# A nanobody against an actinomycete peptidase

The binder covers a patch of an Actinomycetes peptidase where a helix lies between a protruding loop and an exposed beta strand. The surface mixes small hydrophobic side chains, charged groups and backbone available for hydrogen bonding.

Target sequence: MIDSRQRLFLGSAGLGALPGWMSALPDVPRRAVLVPTAANPLADAPFVLRAVEVLESAGSRVGVLDLECARATQVERALREAELVFVTGGYAMFLLEHVRRTGFDQIVSDAVRGGSLSYAGISAGAALAGPDLEHLRDADDPGTVASSRGLGLVPFVVLAHRDRGRAARHDRLAAEHGDPSRFVSLSDDQAVAVTGTAWELLSSP

Starting nanobody (VHH): DVQLQESGGGLVQAGGSLRLSCAASGSISSFYLVGWWRQAPGKEREFVARINSRGSITLADSVKGRFTISIDSAENTLALQMNRLKPEDTAVYYCFALRFGLYWGQGTQVTVSS

Computed backbone of the complex, before any changes:
């Protein structure tokens, strides 16, 4: 029986644990694709270039795959050539709109479950790996989606930025759901590393 | 393969102006990000200015109101206009661009004398 061989890094903000996680993968990724699409509506997104710098310092050559501008065939080609995909934060519904439009969701889900592609995500990009992004909807999010379903690679929803005044909201969401494992609330110096069906909390300042 | 080449650095008295240019071997307007960083001796490199793919401009707080960043599409260059220069602006200035990799120029020295 073939089990899922997926590897995911799902963080709130800090990338401090990302290089160590990359070096522990079966093969250190030499080609990474960075998806900055969630950040495109922001006037300033310094975390995009910071992510490029961290990925390159960890040994990956980074290419930008902007789903807002990409056609499906371009997405397929970029992901076929990549060993790691990194999805930045920003507007979750805007990200999801283009994830669906381009077929990114199907390609990434298949490749990550099969173990040929590793997934890293921060904030909205971390939540994308989960079952549903509804609780990340922002009033000024320009994205339009028929469904808020995520990639479903993990059974939990990452709730980022707990230490930015969101702890009470995160705790209410977890309490209302009834299954305490449905939500993983992360402070900015935290990430989750996933191997197959197992996961662990990491310090990632 | 993208090559970036800075020019326009030099020695200037405090209060003066300089204009830096960065020539690119590929179309500068097609990059996801283009911009300028600087590094003074013994210091970490410091963000100065950038333009994103939507044309939005971000300037570091330390240079707001004094520096202007622009793209000249006809010349295929990125420019940094630096006014009211201070000795603290002394550094090597680097052009950068991001698309299929992060590309850097070789740097141009700016020295501001008091």
């Amino acid at each position: 029986m073939i089990d899922s061989r997926q590897r995911l890094f799902l963080g709130s903000a800090g990338l401090g644990a990302l290089p160590g996680w990359m070096s522990a993968l079966p093969d250190v990724p030499r080609r990474a694709v960075l998806v900055p699409t969630a950040a495109n509506p922001l006037a300033d997104a310094p975390f995009v270039l910071r992510a490029v710098e961290v990925l390159e310092s960890a040994g990956s050559r980074v290419g930008v795959l902007d789903l807002e501008c990409a056609r499906a065939t371009q997405v397929e080609r970029a992901l076929r050539e990549a060993e790691l995909v990194f999805v930045t934060g920003g507007y979750a519904m805007f990200l999801l709109e283009h994830v669906r439009r381009t077929g990114f969701d199907q390609i990434v889900s298949d490749a990550v479950r099969g173990g040929s592609l590793s997934y890293a995500g921060i904030s909205a990009g971390a939540a994308l790996a989960g079952p549903d992004l509804e609780h990340l909807r922002d009033a000024d999010d320009p994205g339009t989606v028929a469904s808020s379903r995520g990639l479903g690679l993990v059974p939990f929803v990452v709730l980022a930025h707990r230490d930015r005044g969101r702890a009470a909201r995160h705790d209410r969401l977890a309490a209302e759901h009834g299954d305490p494992s449905r939500f993983v609330s992360l402070s900015d110096d935290q990430a989750v590393a996933v191997t197959g069906t197992a996961w662990e909390l990491l310090s990632s300042p | 393969d993208v090559q970036l080449q800075e020019s326009g650095g030099g020695l200037v008295q405090a209060g003066g102006s300089l204009r830096l240019s960065c020539a690119a071997s590929g179309s500068i307007s097609s990059f996801y990000l283009v911009g300028w960083w600087r590094q003074a001796p013994g210091k970490e490199r410091e963000f100065v200015a950038r333009i994103n793919s939507r044309g939005s401009i971000t300037l570091a707080d330390s240079v707001k109101g004094r520096f202007t960043i622009s793209i000249d599409s006809a010349e295929n260059t990125l420019a940094l206009q630096m006014n009211r220069l201070k000795p603290e602006d002394t550094a090597v200035y680097y052009c950068f661009a991001l698309r299929f990799g992060l590309y850097w120029g070789q740097g141009t020295q700016v020295t501001v004398s008091s």

Every structure and every change in binding here is computed, not measured. Numbering runs sequentially along each chain, without an antibody numbering scheme. Mutations are always in the binder, and each candidate is made from and compared with the parent sequence, the best design so far.

## The target loop and neighboring helix

We begin with L33I/T58I/F100Y. Binder L33 grazes target L49, T58 hydrogen-bonds to target D44, and the backbone of F100 bonds to target R61. With these mutations, the binder is predicted to bind far less tightly. No reliable pose emerges, so we cannot assign the loss to any one change.

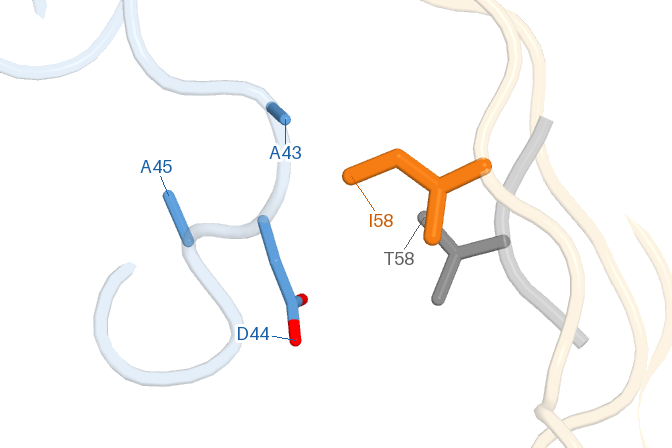
T58I near target A43, D44 and A45, with the old side chain gray, the new one orange and target residues blue. Each close-up shows one of several predicted models, with close polar atoms joined by dashes; the text follows the consensus of the predictions, so the two can differ.

In Y32L/R50G/F96W, binder Y32 starts against target P36 and V64 and hydrogen-bonds to N40. Binder R50 forms a salt bridge with target D44, and F96 rests on target L49. Predicted binding is greatly reduced, and the binder has no dependable placement. Losing polar anchors while enlarging a packed ring may be too disruptive.

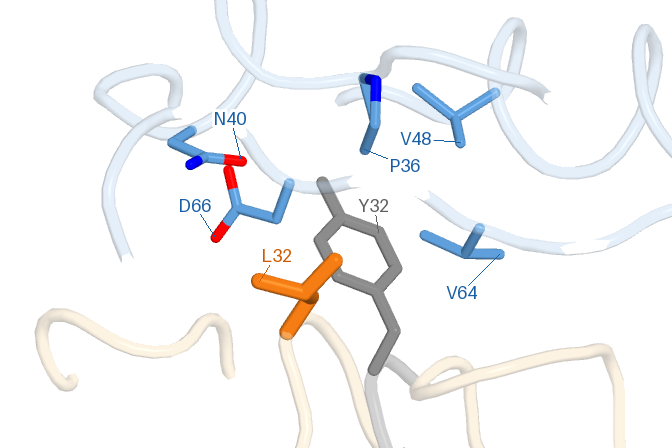
Y32L with target P36, N40 and V64.

Y32L/R50H/N52S changes the same tyrosine and arginine, plus binder N52, which brushes target L42 and A43. This variant is expected to engage the target much more weakly than the parent. Its pose is also uncertain. Y32L is a suspect, since leucine cannot supply tyrosine's hydrogen bond, but position 50 changes in both candidates too.

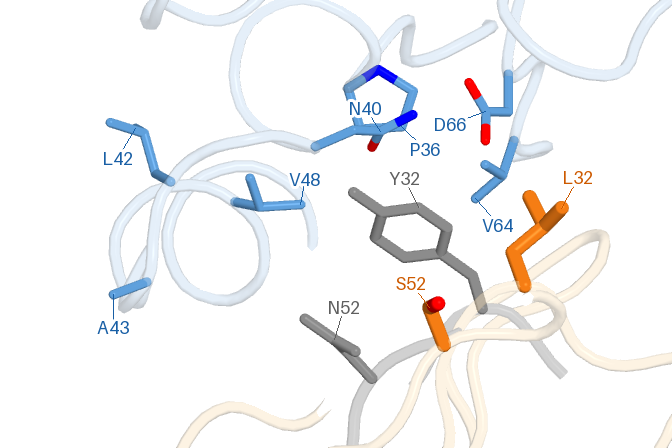
Y32L/N52S with target P36, N40, L42, A43 and V64.

## CDR3 and the exposed strand

T58L/L98Y/Y103Q alters the threonine beside target D44, the leucine against target V52 and V64, and the tyrosine bonded to target R61. The modelled binder holds the target far less tightly. No trustworthy pose results; one possibility is that tyrosine fits poorly between the target's valines.

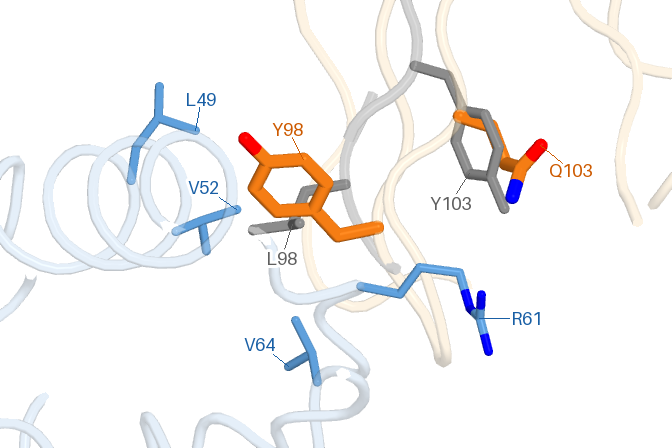
L98Y/Y103Q with target L49, V52, R61 and V64.

T58I/F100Y/L102G revisits the contacts with target D44 and R61. It also replaces binder L102, which lies on target L49 and V52 and bonds through its backbone to E56. Computed binding drops sharply, without a settled pose. Glycine offers no side chain to cover the helix, which may contribute.

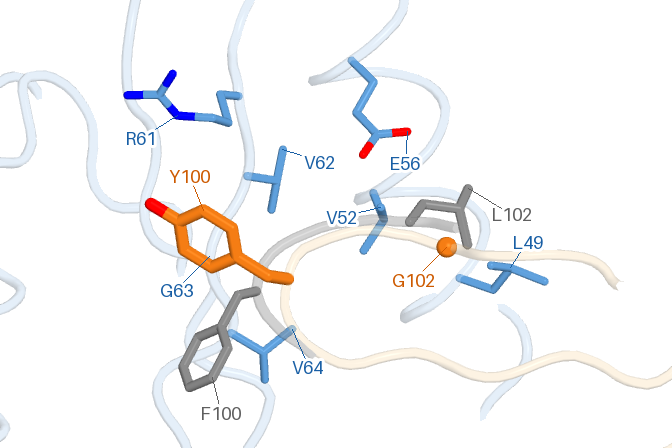
L102G/F100Y with target L49, V52, E56 and R61.

Next comes Y32W/R54Y/F100W. Binder Y32 and F100 hydrogen-bond to target N40 and R61 respectively, while R54 leans on target N40 and pairs with E68. The variant is predicted to engage far more weakly than the parent. Its placement is unresolved, though tyrosine at 54 cannot preserve the salt bridge.

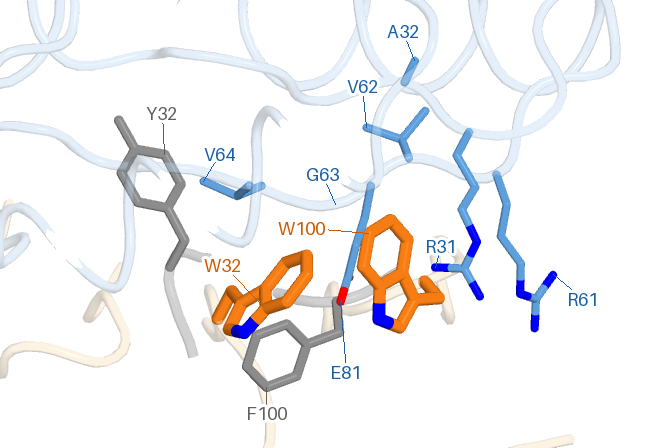
F100W/Y32W with target R61, V62, G63 and V64.

In N52G/G101I/L102F, binder N52 lightly touches the target loop, G101 makes a backbone-to-backbone hydrogen bond with target V62, and L102 covers the helix. With these mutations, predicted binding is much looser. There is no credible pose, but added bulk where CDR3 approaches the strand could plausibly cause crowding.

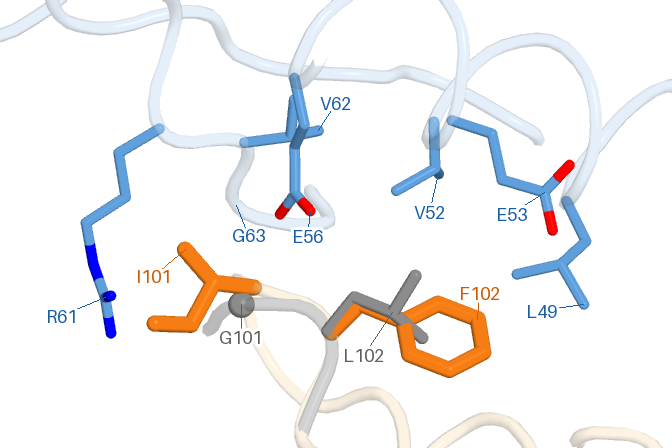
L102F/G101I laid onto the parent's pose, with target L49, V52, E56 and V62.

R50G/G101E/L102A replaces the binder residues that meet target D44, V62 and the L49/V52 surface, respectively. Binding is again computed to fall steeply, with no convincing pose. The combination removes a salt bridge, trims hydrophobic cover and adds a charge, any of which might matter.

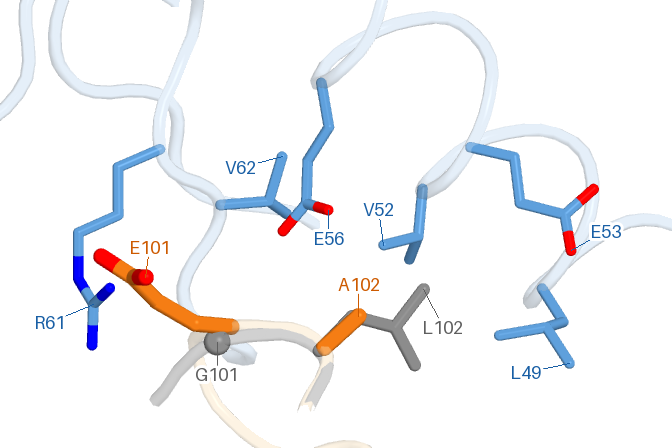
L102A/G101E laid onto the parent's pose, with target L49, V52, E56 and V62.

## CDR2 on the loop, CDR3 on the strand

Consider S56W/T58V/F100W. Binder S56 only skims target A43, T58 bonds to target D44, and the F100 backbone bonds to target R61. This variant is predicted to engage the target more strongly than the parent.

Binder W56 now spreads across target P41, L42 and A43. V58 still touches target D44 without the hydrogen bond, and W100 only brushes the strand from R61 to V64. Covering the loop's nonpolar surface is a likely source of the gain, although no mutation is isolated. All three carry forward into the new parent sequence.

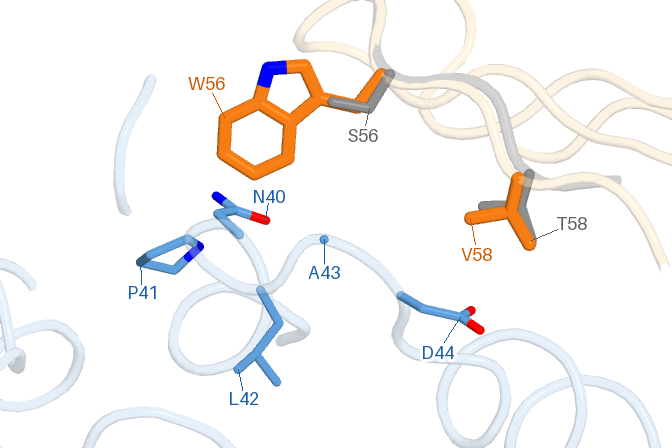
S56W/T58V with target P41, L42, A43 and D44.

L98M/R99Y/L102S targets CDR3. Binder L98 sits against target V52 and V64, the R99 backbone bonds to the V64 backbone, and L102 contacts target V52 and E56. The modelled binder binds far less tightly.

M98 retains only target V64, Y99 has no steady partner, and S102 scarcely reaches the helix. Binder W100 finds target L65 and Q74, but the hydrogen bonds from Y32 to target N40 and from G101 to target V62 disappear. CDR3 seems to lose both its helix packing and its alignment with the strand.

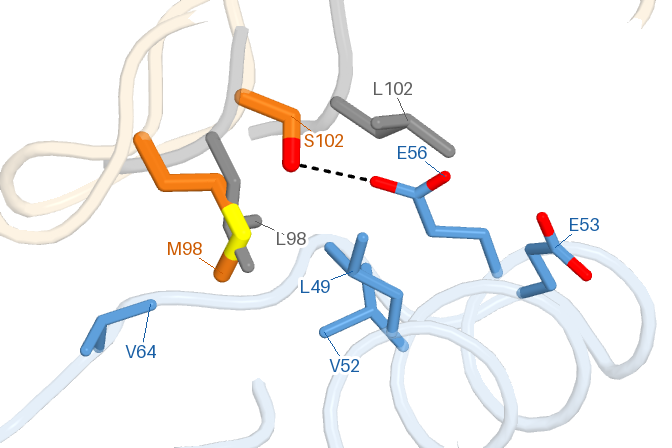
L98M/L102S with target V52, E56 and V64.

W56L/L98F/G101Y changes the tryptophan over target P41 to A43, the leucine on target V52 and V64, and the glycine bonded to target V62. Predicted binding is reduced.

L56 makes only glancing contact with the loop. F98 keeps both valines, while Y101 lies against target R61 and V62 without the backbone bond. The bond to target V64 passes from binder R99 to W100. Thinner loop coverage and a shifted CDR3 could each explain the decline.

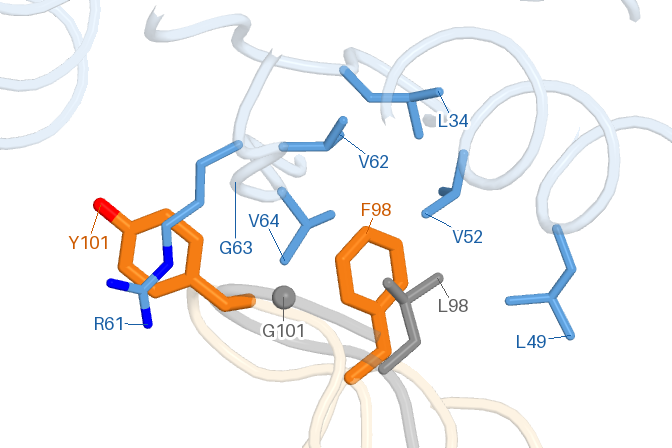
L98F/G101Y with target V52, R61, V62 and V64.

Now take R50I/W56I/R99G. In this parent, binder R50 hydrogen-bonds to the backbone of target A43, W56 covers the loop, and R99 pairs with the target V64 backbone. The variant is expected to engage more strongly than the parent.

I50 settles against target A45 and L49, and I56 keeps target P41, L42 and A43. G99 preserves the backbone bond, which needs no arginine side chain. Binder L33 gains target A45 and V48, and Y32 presses closer to target N40, although V58 leaves target D44 and G101 loses its bond to target V62. A snugger hydrophobic fit on the helix probably outweighs those losses. The three mutations are kept together as the new parent sequence.

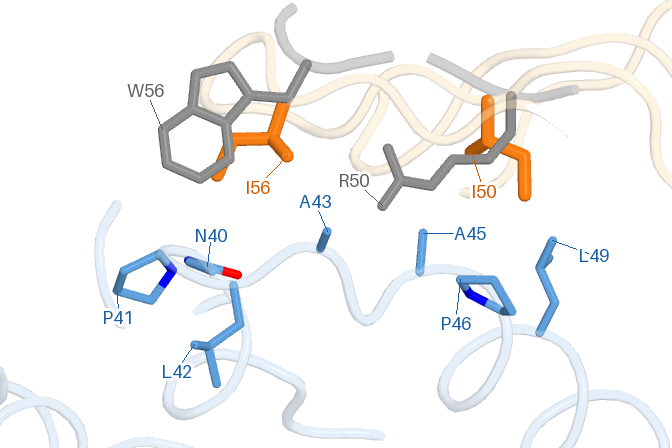
W56I/R50I with target P41, L42, A43, A45 and L49.

## The flanks of the helix

In R54D/W100F/G101L, binder R54 starts against target N40 and P41 and pairs with E68. Binder W100 now rests on target V33, G63 and A78, while G101 grazes target V62. With these mutations, the binder is predicted to bind far less tightly. No reliable pose is found; aspartate may be repelled by the glutamate that arginine attracts.

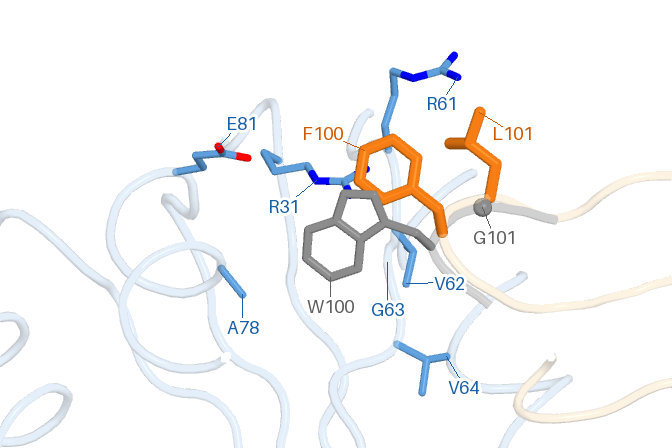
W100F/G101L laid onto the parent's pose, with target V62, G63 and A78.

R54K/L98V/W100D changes the partner of target E68, the leucine on target V52 and V64, and the tryptophan by target G63. Computed binding is greatly reduced, and the placement is uncertain. Lysine keeps the positive charge, but valine shortens a core contact and aspartate brings charge to a nonpolar patch, so the loss may arise in CDR3.

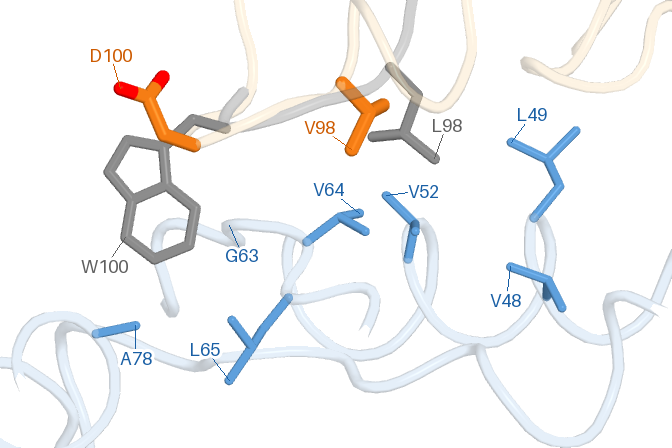
W100D/L98V with target V52, G63, V64 and A78.

For V58I/F96M/G101A, the parent contacts are binder V58 on target A43 and P46, F96 on target L49, and G101 lightly on target V62. The variant is predicted to engage less strongly than the parent.

I58 trades target P46 for A45, M96 keeps target L49, and A101 hardly touches the strand. Binder Y32 loses packing against target N40, N52 loses its bond to that residue's backbone, and L33 leaves target V48. These modest substitutions seem to unseat their neighbors.

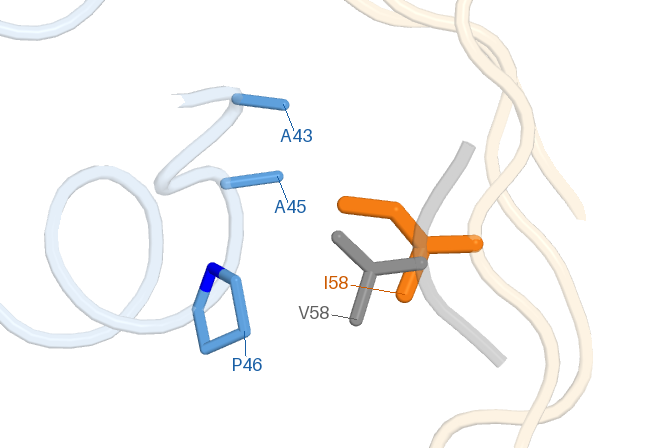
V58I with target A43, A45 and P46.

Y32H/R54Y/L98F replaces the tyrosine that contacts target P36, N40, V64 and D66, the arginine paired with target E68, and the leucine on the target's valines. The modelled binder holds far less tightly and has no dependable pose. Disturbing both binder residues that flank target N40 may be responsible.

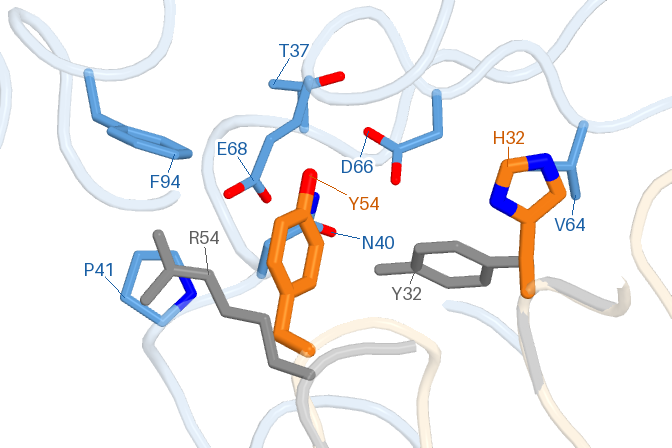
Y32H/R54Y laid onto the parent's pose, with target N40, P41, D66 and E68.

V58I/L98M/W100Y alters the contacts with target A43 and P46, with V52 and V64, and with V33, G63 and A78, respectively. Predicted binding falls sharply.

I58 moves to target D44 and A45, and M98 keeps both valines, but Y100 merely skims the strand. Binder L33 loses target A45 and V48, and Y32 loosens against target N40. The smaller ring may fail to fill tryptophan's place, though V58I accompanies similar CDR1 losses in the earlier V58I/F96M/G101A.

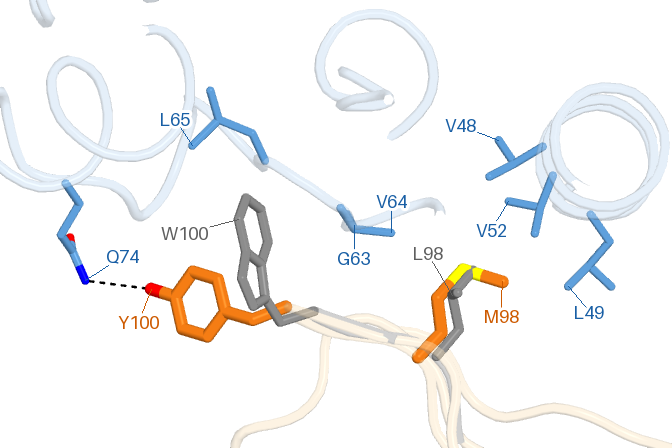
W100Y/L98M with target V52, G63 and V64.

## What the target wants

The best design overall comes from R50I/W56I/R99G. Relative to the start it carries R50I/S56I/T58V/R99G/F100W, and it is predicted to bind far more tightly, with a confidently modelled interface.

Final sequence: DVQLQESGGGLVQAGGSLRLSCAASGSISSFYLVGWWRQAPGKEREFVAIINSRGIIVLADSVKGRFTISIDSAENTLALQMNRLKPEDTAVYYCFALGWGLYWGQGTQVTVSS

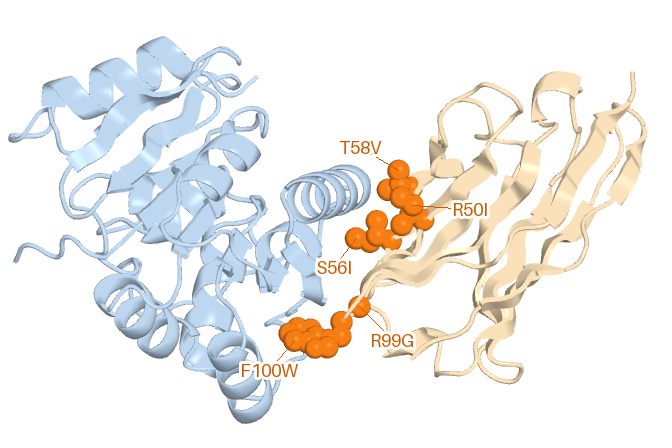
The final complex, target pale blue and binder pale orange, with side chains that differ from the start as orange spheres.

The predictions favor a hydrophobic center. Binder L33, W37, I50 and F96 gather around target L49, F47 meets target P46, and L98 spans target V52 and V64. The target loop suits nonpolar cover, supplied by isoleucine at binder 56 and a compact valine at 58. Across the site, a large aromatic at binder 100 reaches target V33, G63 and A78.

Polar anchors sit at the edges: binder Y32 and N52 hydrogen-bond to target N40, R54 pairs with target E68, and the G99 backbone bonds to target V64. The starting polar contacts with target D44 appear dispensable.

Because mutations always come in groups, the cautions apply to combinations. The predictions favor leaving binder Y32, R54, L98 and L102 in place, and avoiding side chains larger than valine at 58, a smaller or charged replacement for W100, and any added side chain at G101.